# Mutating a nanobody against a Streptomycetaceae reductase C-terminal domain-containing protein

The target is a reductase C-terminal domain-containing protein from Streptomycetaceae.

Target sequence: MALLPADGFVAQFMTQDGGRYTEPLICWREDDTCVYGMVLHKGSLRRAEALNGFLNYRTAEEQAERRLHAVG

Starting nanobody sequence: QVQLQESGGGLVQPGGSLRLSCAASGSISGIRITGWYRQDPGKGRELVALIFSSGGLLYAGSVKGRFTISRDNAKNTVYLEMSSLKPEDTAVYYCNAAKRIGSTGNEHFWGQGTQVTVSS

Predicted structure:
């Protein structure tokens, strides 16, 4: 098991109302050949894929580009 | 500077297979993560698969069991072998490389994209 840098990546989630938000990845966690994105959730480091509403991973650059288009 | 050259896209029938390639060149030392994203018309880019410099793998849930990412270090090339293709896999597929900047940061480089169309 290893922790790997994840700067520049986010996890995207959907709320119960159908809205969307992102959380930065704190790190990647590697268990054997499987890798999981880790986020801070209510003060604890959690696998993003285990949290309710998880949609997918994205790069932070792409997430910032989307915010610009949504605002403009 | 990292340059990524994608290839292997095309038109294929449902149930078919394709192999995408992403050849990396330039200042490729320090690439930690290489992977594939795809973009449907009217939507943003979503993760398909990642391969880490450690050999670690990550797949989006929608492609697990159908797609395989691999790397040929001698050719500096990452592959996405796609099988059991469905119309919903139709998209432009982009290669992305995340290169180390400093101790903890990444800079992302993108390829030009290659079209995959799954249709009867």
């Amino acid at each position: 098991m290893a922790l790997l840098p994840a700067d520049g990546f986010v996890a995207q989630f959907m709320t119960q109302d159908g809205g969307r938000y992102t959380e930065p990845l704190i790190c990647w966690r590697e268990d054997d050949t499987c890798v999981y994105g880790m986020v801070l959730h209510k003060g604890s480091l959690r696998r993003a894929e285990a949290l309710n509403g998880f949609l997918n991973y994205r790069t932070a650059e792409e997430q910032a580009e989307r915010r610009l288009h949504a605002v403009g | 500077q990292v340059q990524l050259q994608e290839s292997g896209g095309g038109l294929v029938q449902p149930g078919g297979s394709l192999r995408l390639s992403c050849a990396a060149s330039g200042s490729i030392s320090g690439i930690r993560i290489t992977g594939w994203y795809r973009q449907d018309p009217g939507k943003g880019r979503e993760l398909v698969a990642l391969i880490f410099s450690s050999g670690g793998l990550l797949y989006a849930g929608s492609v697990k069991g159908r797609f395989t990412i691999s790397r040929d270090n001698a050719k500096n090339t990452v592959y996405l072998e796609m099988s059991s293709l469905k119309p919903e896999d139709t998209a432009v597929y982009y290669c992305n490389a995340a290169k180390r900047i400093g101790s903890t940061g990444n800079e992302h480089f993108w390829g030009q994209g290659t079209q995959v169309t799954v249709s009867s």

All structures and binding outcomes described here are computed rather than measured.

## 1. G56Y+L57I

The G56Y+L57I variant shows poorer predicted binding than the starting nanobody, which remains the reference. In that reference, the CDR2 backbone hydrogen-bonds to target E30 through G56, and to target T33 and V35 through L57. The variant cannot be placed reliably, so its contacts offer no explanation.

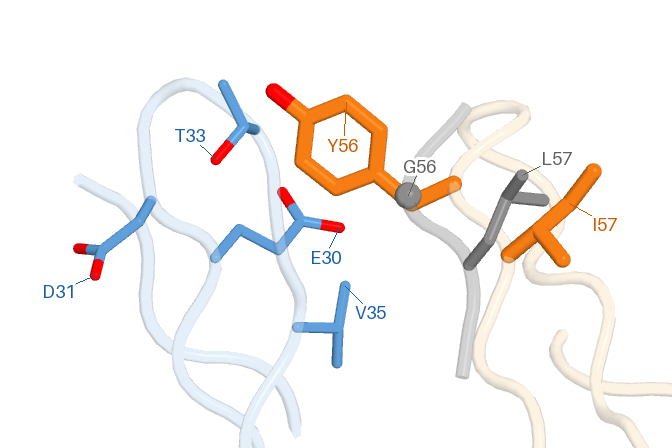
G56Y+L57I near target E30, D31, T33 and V35, with old side chains gray, new ones orange and target residues blue. Each close-up shows one of several predicted models, with close polar atoms joined by dashes; the text follows the consensus of the predictions, so the two can differ.

## 2. S54V+H108A

With S54V+H108A, the predicted affinity falls. Valine lacks the hydroxyl that lets S54 in CDR2 bond to target E30, and alanine lacks the ring that H108 in CDR3 rests against target F9 and T59. Either loss could matter, but the modelled complex is too uncertain to tell.

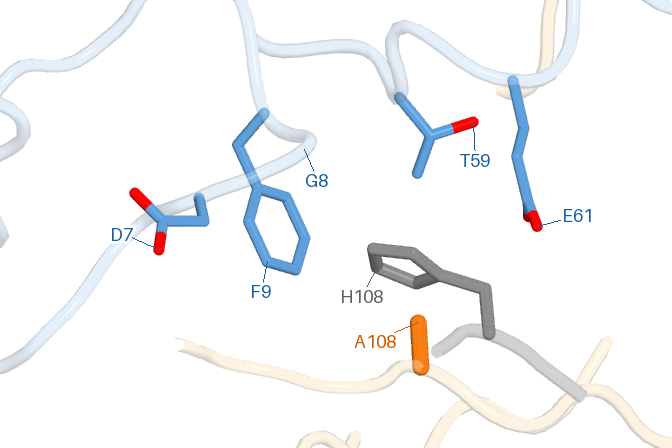
H108A near target D7, F9 and T59.

## 3. N106L

The prediction for N106L is a large improvement. In CDR3, asparagine's hydrogen bond to the backbone of target D7 gives way to leucine lying along target P5, A6 and D7. This loop seems to reward nonpolar coverage more than that polar contact.

Elsewhere, binder H108 takes up a bond to the target D7 backbone and binder L47 pairs with the target Y57 backbone, while binder L57 loses its bond to target V35. This design becomes the reference.

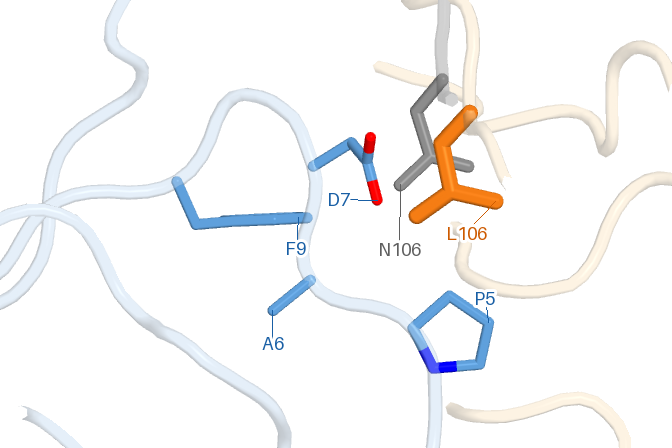
N106L beside target P5, A6, D7 and F9.

## 4. G105N+L106R

The G105N+L106R variant shows much poorer computed binding. Binder position 105 only grazes target D7 before and after. R106 forms a salt bridge with target D7 and reaches F9, but abandons P5 and A6, and the bonds just gained by binder L47 and H108 disappear. A charge pair apparently cannot replace coverage of the loop, though G105N may share the blame.

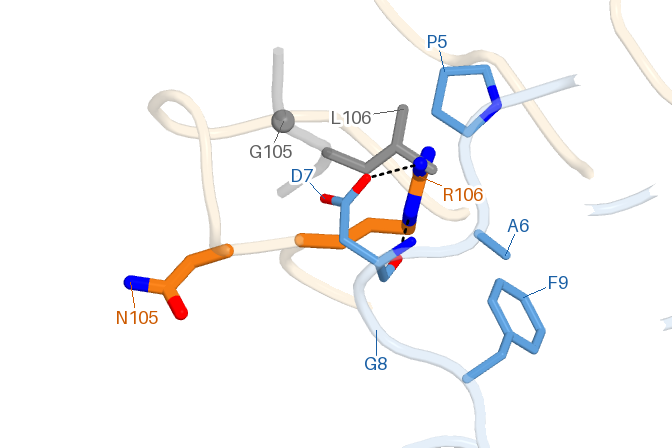
G105N+L106R along target residues P5 to F9.

## 5. L57I

With L57I, the modelled affinity stays about where it was, and the reference is kept. Both isomers make only glancing contact with target T33 and V35, so moving the branch point of this CDR2 side chain probably changes little.

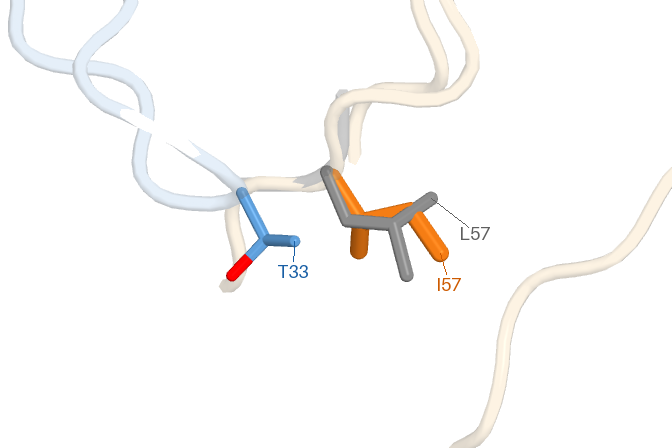
L57I beside target T33.

## 6. L57I+T104S

For L57I+T104S, the prediction is a roughly neutral change. Binder I57 makes a backbone bond with target T33, while S104 in CDR3 skims target D7 as threonine did. A salt bridge also appears between binder R45 and target E62, without evident benefit. Neither mutation is carried forward.

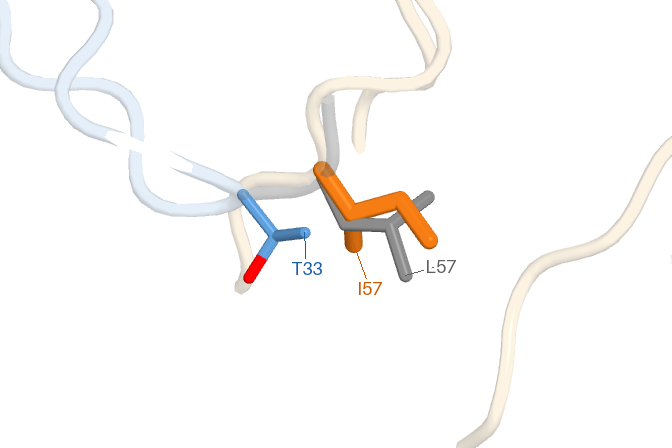
The L57I mutation of this pair, next to target T33.

## 7. G56S+L106N

The G56S+L106N variant is predicted to bind much more poorly. Binder S56 gains a hydrogen bond to target E30, while N106 trades leucine's contact with target P5, A6 and D7 for a bond to the P5 backbone. Since this undoes the mutation of design 3, the reversion is the likely cause, although serine's own effect is not isolated.

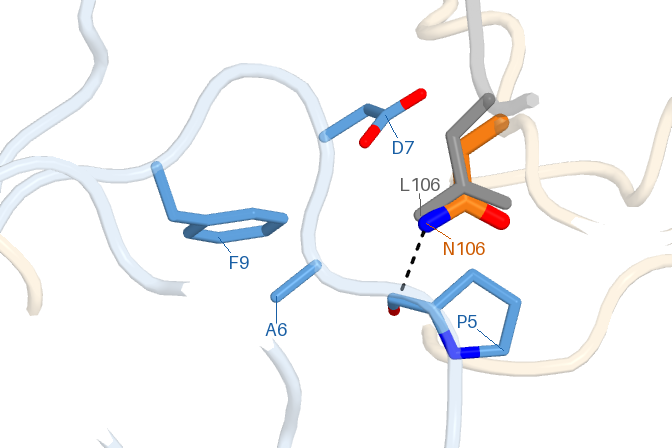
L106N near target P5, A6, D7 and F9.

## 8. F52Y+L57M

With F52Y+L57M, the computed affinity falls sharply. F52 in CDR2 sits among the hydrophobic target residues L4, W28 and V35. Tyrosine keeps L4 and V35 but leaves W28 for E30, perhaps because its hydroxyl needs polar surroundings. Binder M57 makes a backbone bond with target T33, and binder H108 loses its bond to target D7. This pair alone cannot show which mutation is responsible.

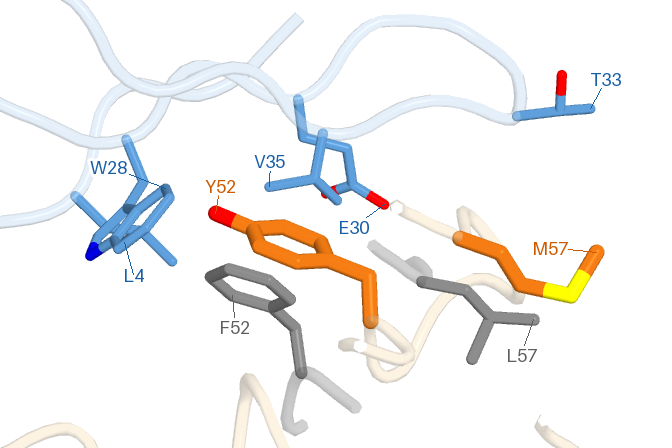
F52Y+L57M with target L4, W28, E30, T33 and V35.

## 9. A98I

The computed result for A98I is a large setback. Alanine at the base of CDR3 hardly reaches target F9, whereas isoleucine presses against it. However, binder L106 comes away from target P5 and A6, and binder L47 loses its backbone pairing with target Y57. The extra bulk may wedge the surfaces apart, gaining a local contact at the cost of more useful ones.

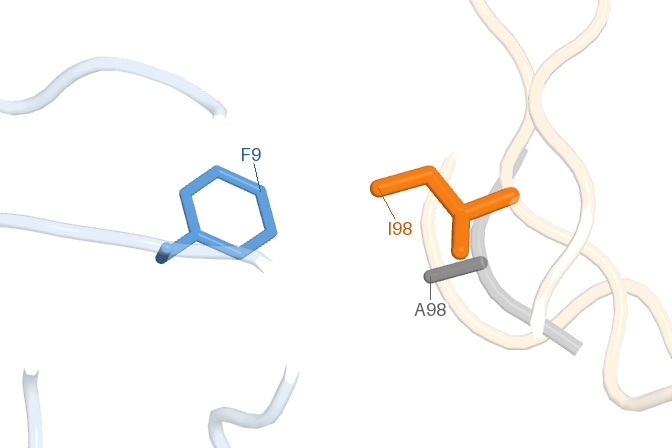
A98I next to target F9.

## 10. L50F+A98S

The L50F+A98S variant shows far poorer modelled binding. In the reference, L50 in CDR2 leans on target W28 and binder A98 lies near target F9. Phenylalanine might crowd the tryptophan, or serine might bury an unpaired hydroxyl, but there is no dependable structure to test either idea.

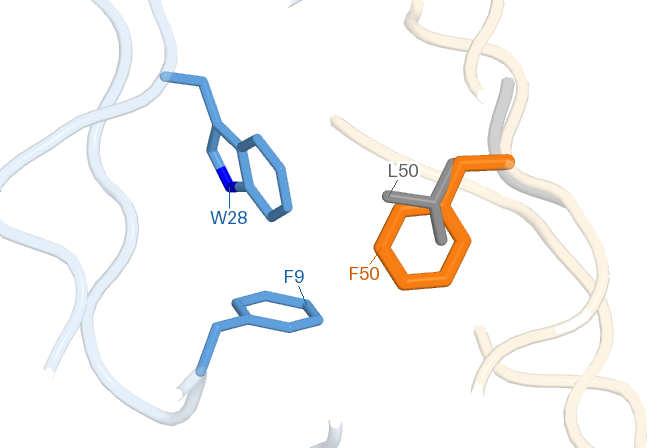
L50F near target F9 and W28.

## 11. L58F

With L58F, the expected affinity falls. Leucine in CDR2 bridges target W28 and Y57. Phenylalanine keeps Y57 but meets E49 instead of W28, and binder L47 loses its backbone pairing with target Y57. The flat, larger ring seems to fit this aromatic site less well than leucine.

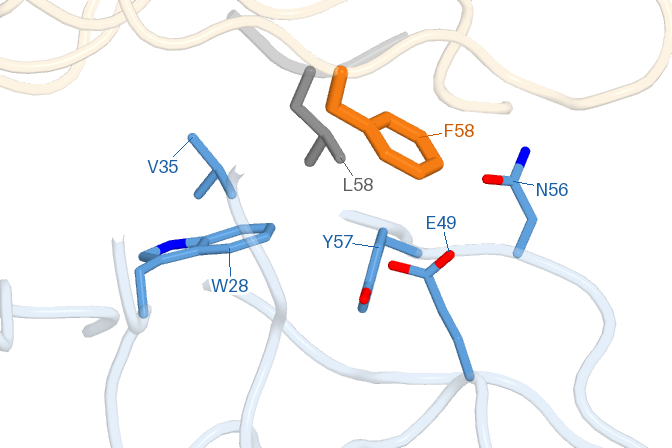
L58F among target W28, V35, E49 and Y57.

## 12. T104A+L106Y

For T104A+L106Y, the prediction is an improvement. Binder Y106 lies against target P5 and F9, hydrogen-bonds to the P5 backbone, and uses its own backbone to bond with D7. Tyrosine thus combines nonpolar coverage with polar anchoring. Binder A104 makes no lasting contact, which suggests, without proving, that tyrosine drives the gain.

Binder R100 now meets target P5, binder K64 forms a salt bridge with target E49, and binder L57 regains its bond to target V35, although binder H108 loses its bond to target D7. This design becomes the reference.

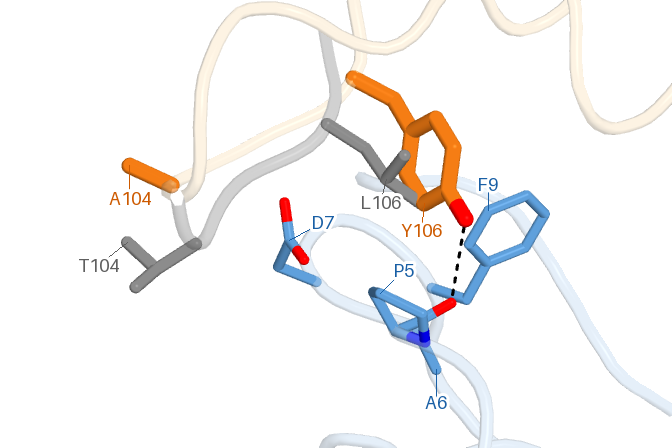
T104A+L106Y beside target P5, A6, D7 and F9.

## 13. F52Y

The F52Y variant shows much poorer predicted binding. Tyrosine retains target L4 but loses W28 and V35, and a new backbone bond from binder G44 to target R58 does not compensate. Here the added hydroxyl is the only change. As in design 8, contact with target W28 is lost, suggesting that this hydrophobic patch has no place for the polar group.

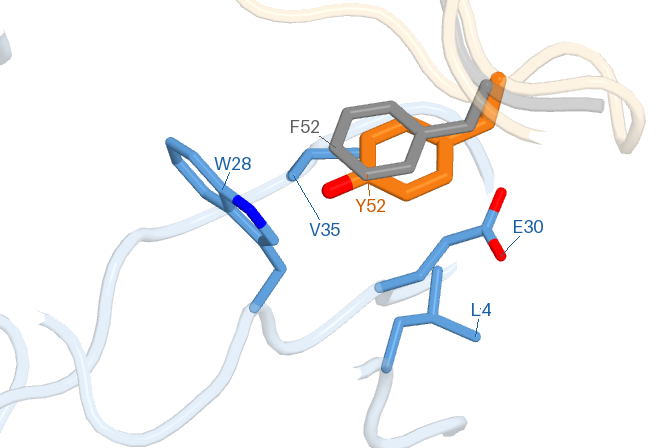
F52Y with target L4, W28, E30 and V35.

## 14. Y106G

With Y106G, the modelled affinity drops steeply. Glycine leaves target P5 and F9 without the ring and only brushes D7. Binder R100 loses a salt bridge to target D7 and binder L47 its backbone pairing with target Y57, though binder I33 gains contact with target W28. The tyrosine probably both covers the target loop and steadies CDR3.

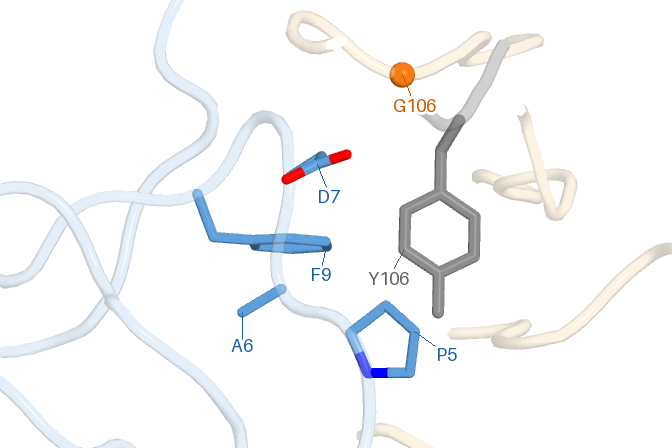
Y106G near target P5, A6, D7 and F9.

## 15. I33D+G105N

The computed result for I33D+G105N is a large setback. In the reference, I33 in CDR1 rests on target F9, while binder G105 scarcely meets target D7. Burying aspartate's charge against a phenyl ring is plausibly costly. However, the variant has no trustworthy placement, and G105N is never tested alone.

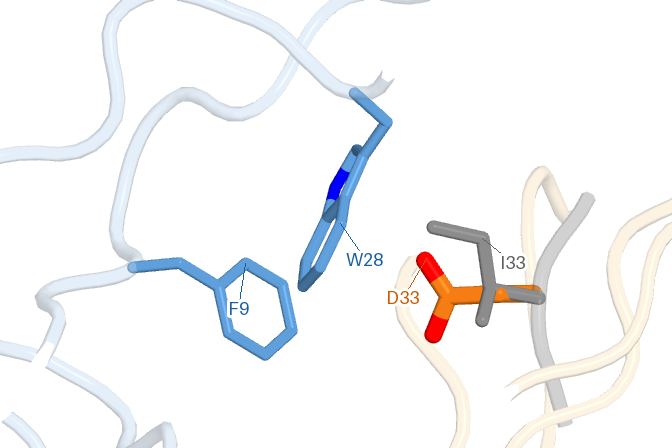
I33D near target F9 and W28.

## 16. G56R

The G56R variant is expected to bind more poorly. Glycine's backbone bond to target E30 is replaced by an arginine that lies over target E30 and V35 and bonds to the backbone of D31 and D32. Meanwhile, binder L57 loses its backbone bonds to target T33 and V35, and binder K64 its salt bridge to target E49. The long side chain may unseat CDR2 from the neighbouring target strand.

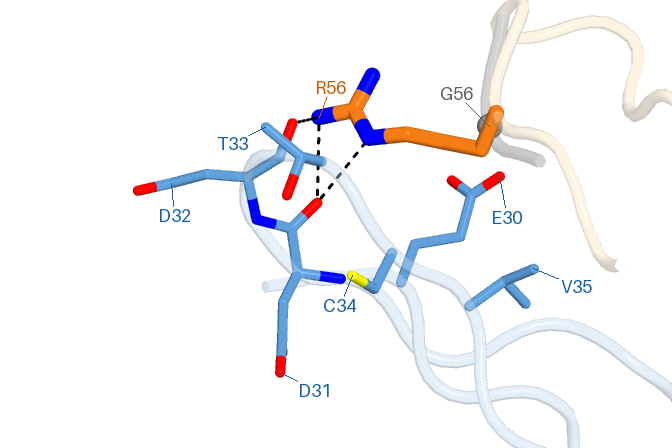
G56R along target residues E30 to V35.

## The final design and what the target wants

The best design by predicted binding is design 12, which carries T104A+N106Y relative to the starting nanobody. It is predicted to bind far better than the start, with a confidently modelled interface.

Final sequence: QVQLQESGGGLVQPGGSLRLSCAASGSISGIRITGWYRQDPGKGRELVALIFSSGGLLYAGSVKGRFTISRDNAKNTVYLEMSSLKPEDTAVYYCNAAKRIGSAGYEHFWGQGTQVTVSS

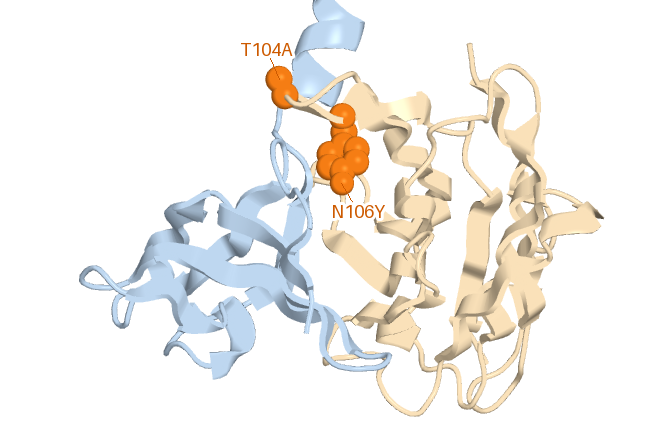
The whole final complex, with the target pale blue, the binder pale orange and the side chains of T104A+N106Y as orange spheres.

The predictions favor a large, uncharged side chain at binder position 106 to cover the target loop around P5. Leucine serves well, and tyrosine, tested alongside T104A, serves better. They also favor keeping the binder's hydrophobic contacts at their present size: F52 against target L4, W28 and V35, L50 and L58 against target W28, and I33 against target F9, with a small A98 nearby.

Around these, the favored design keeps binder S54 and G56 bonded to target E30 and binder H108 on target F9. The backbones of binder L47 and L57 pair with the target, and binder K64 and R100 form salt bridges with target E49 and D7. Binder Y37 and W110 rest on target T59, though neither is varied. Conservative changes at binder positions 57 and 104 appear tolerated.

The predictions disfavor glycine or asparagine at binder position 106, tyrosine at 52, and the bulkier residues tried at 56, 58 and 98. Charge at 33 or 106 also looks unfavorable, but that evidence comes only from paired mutations.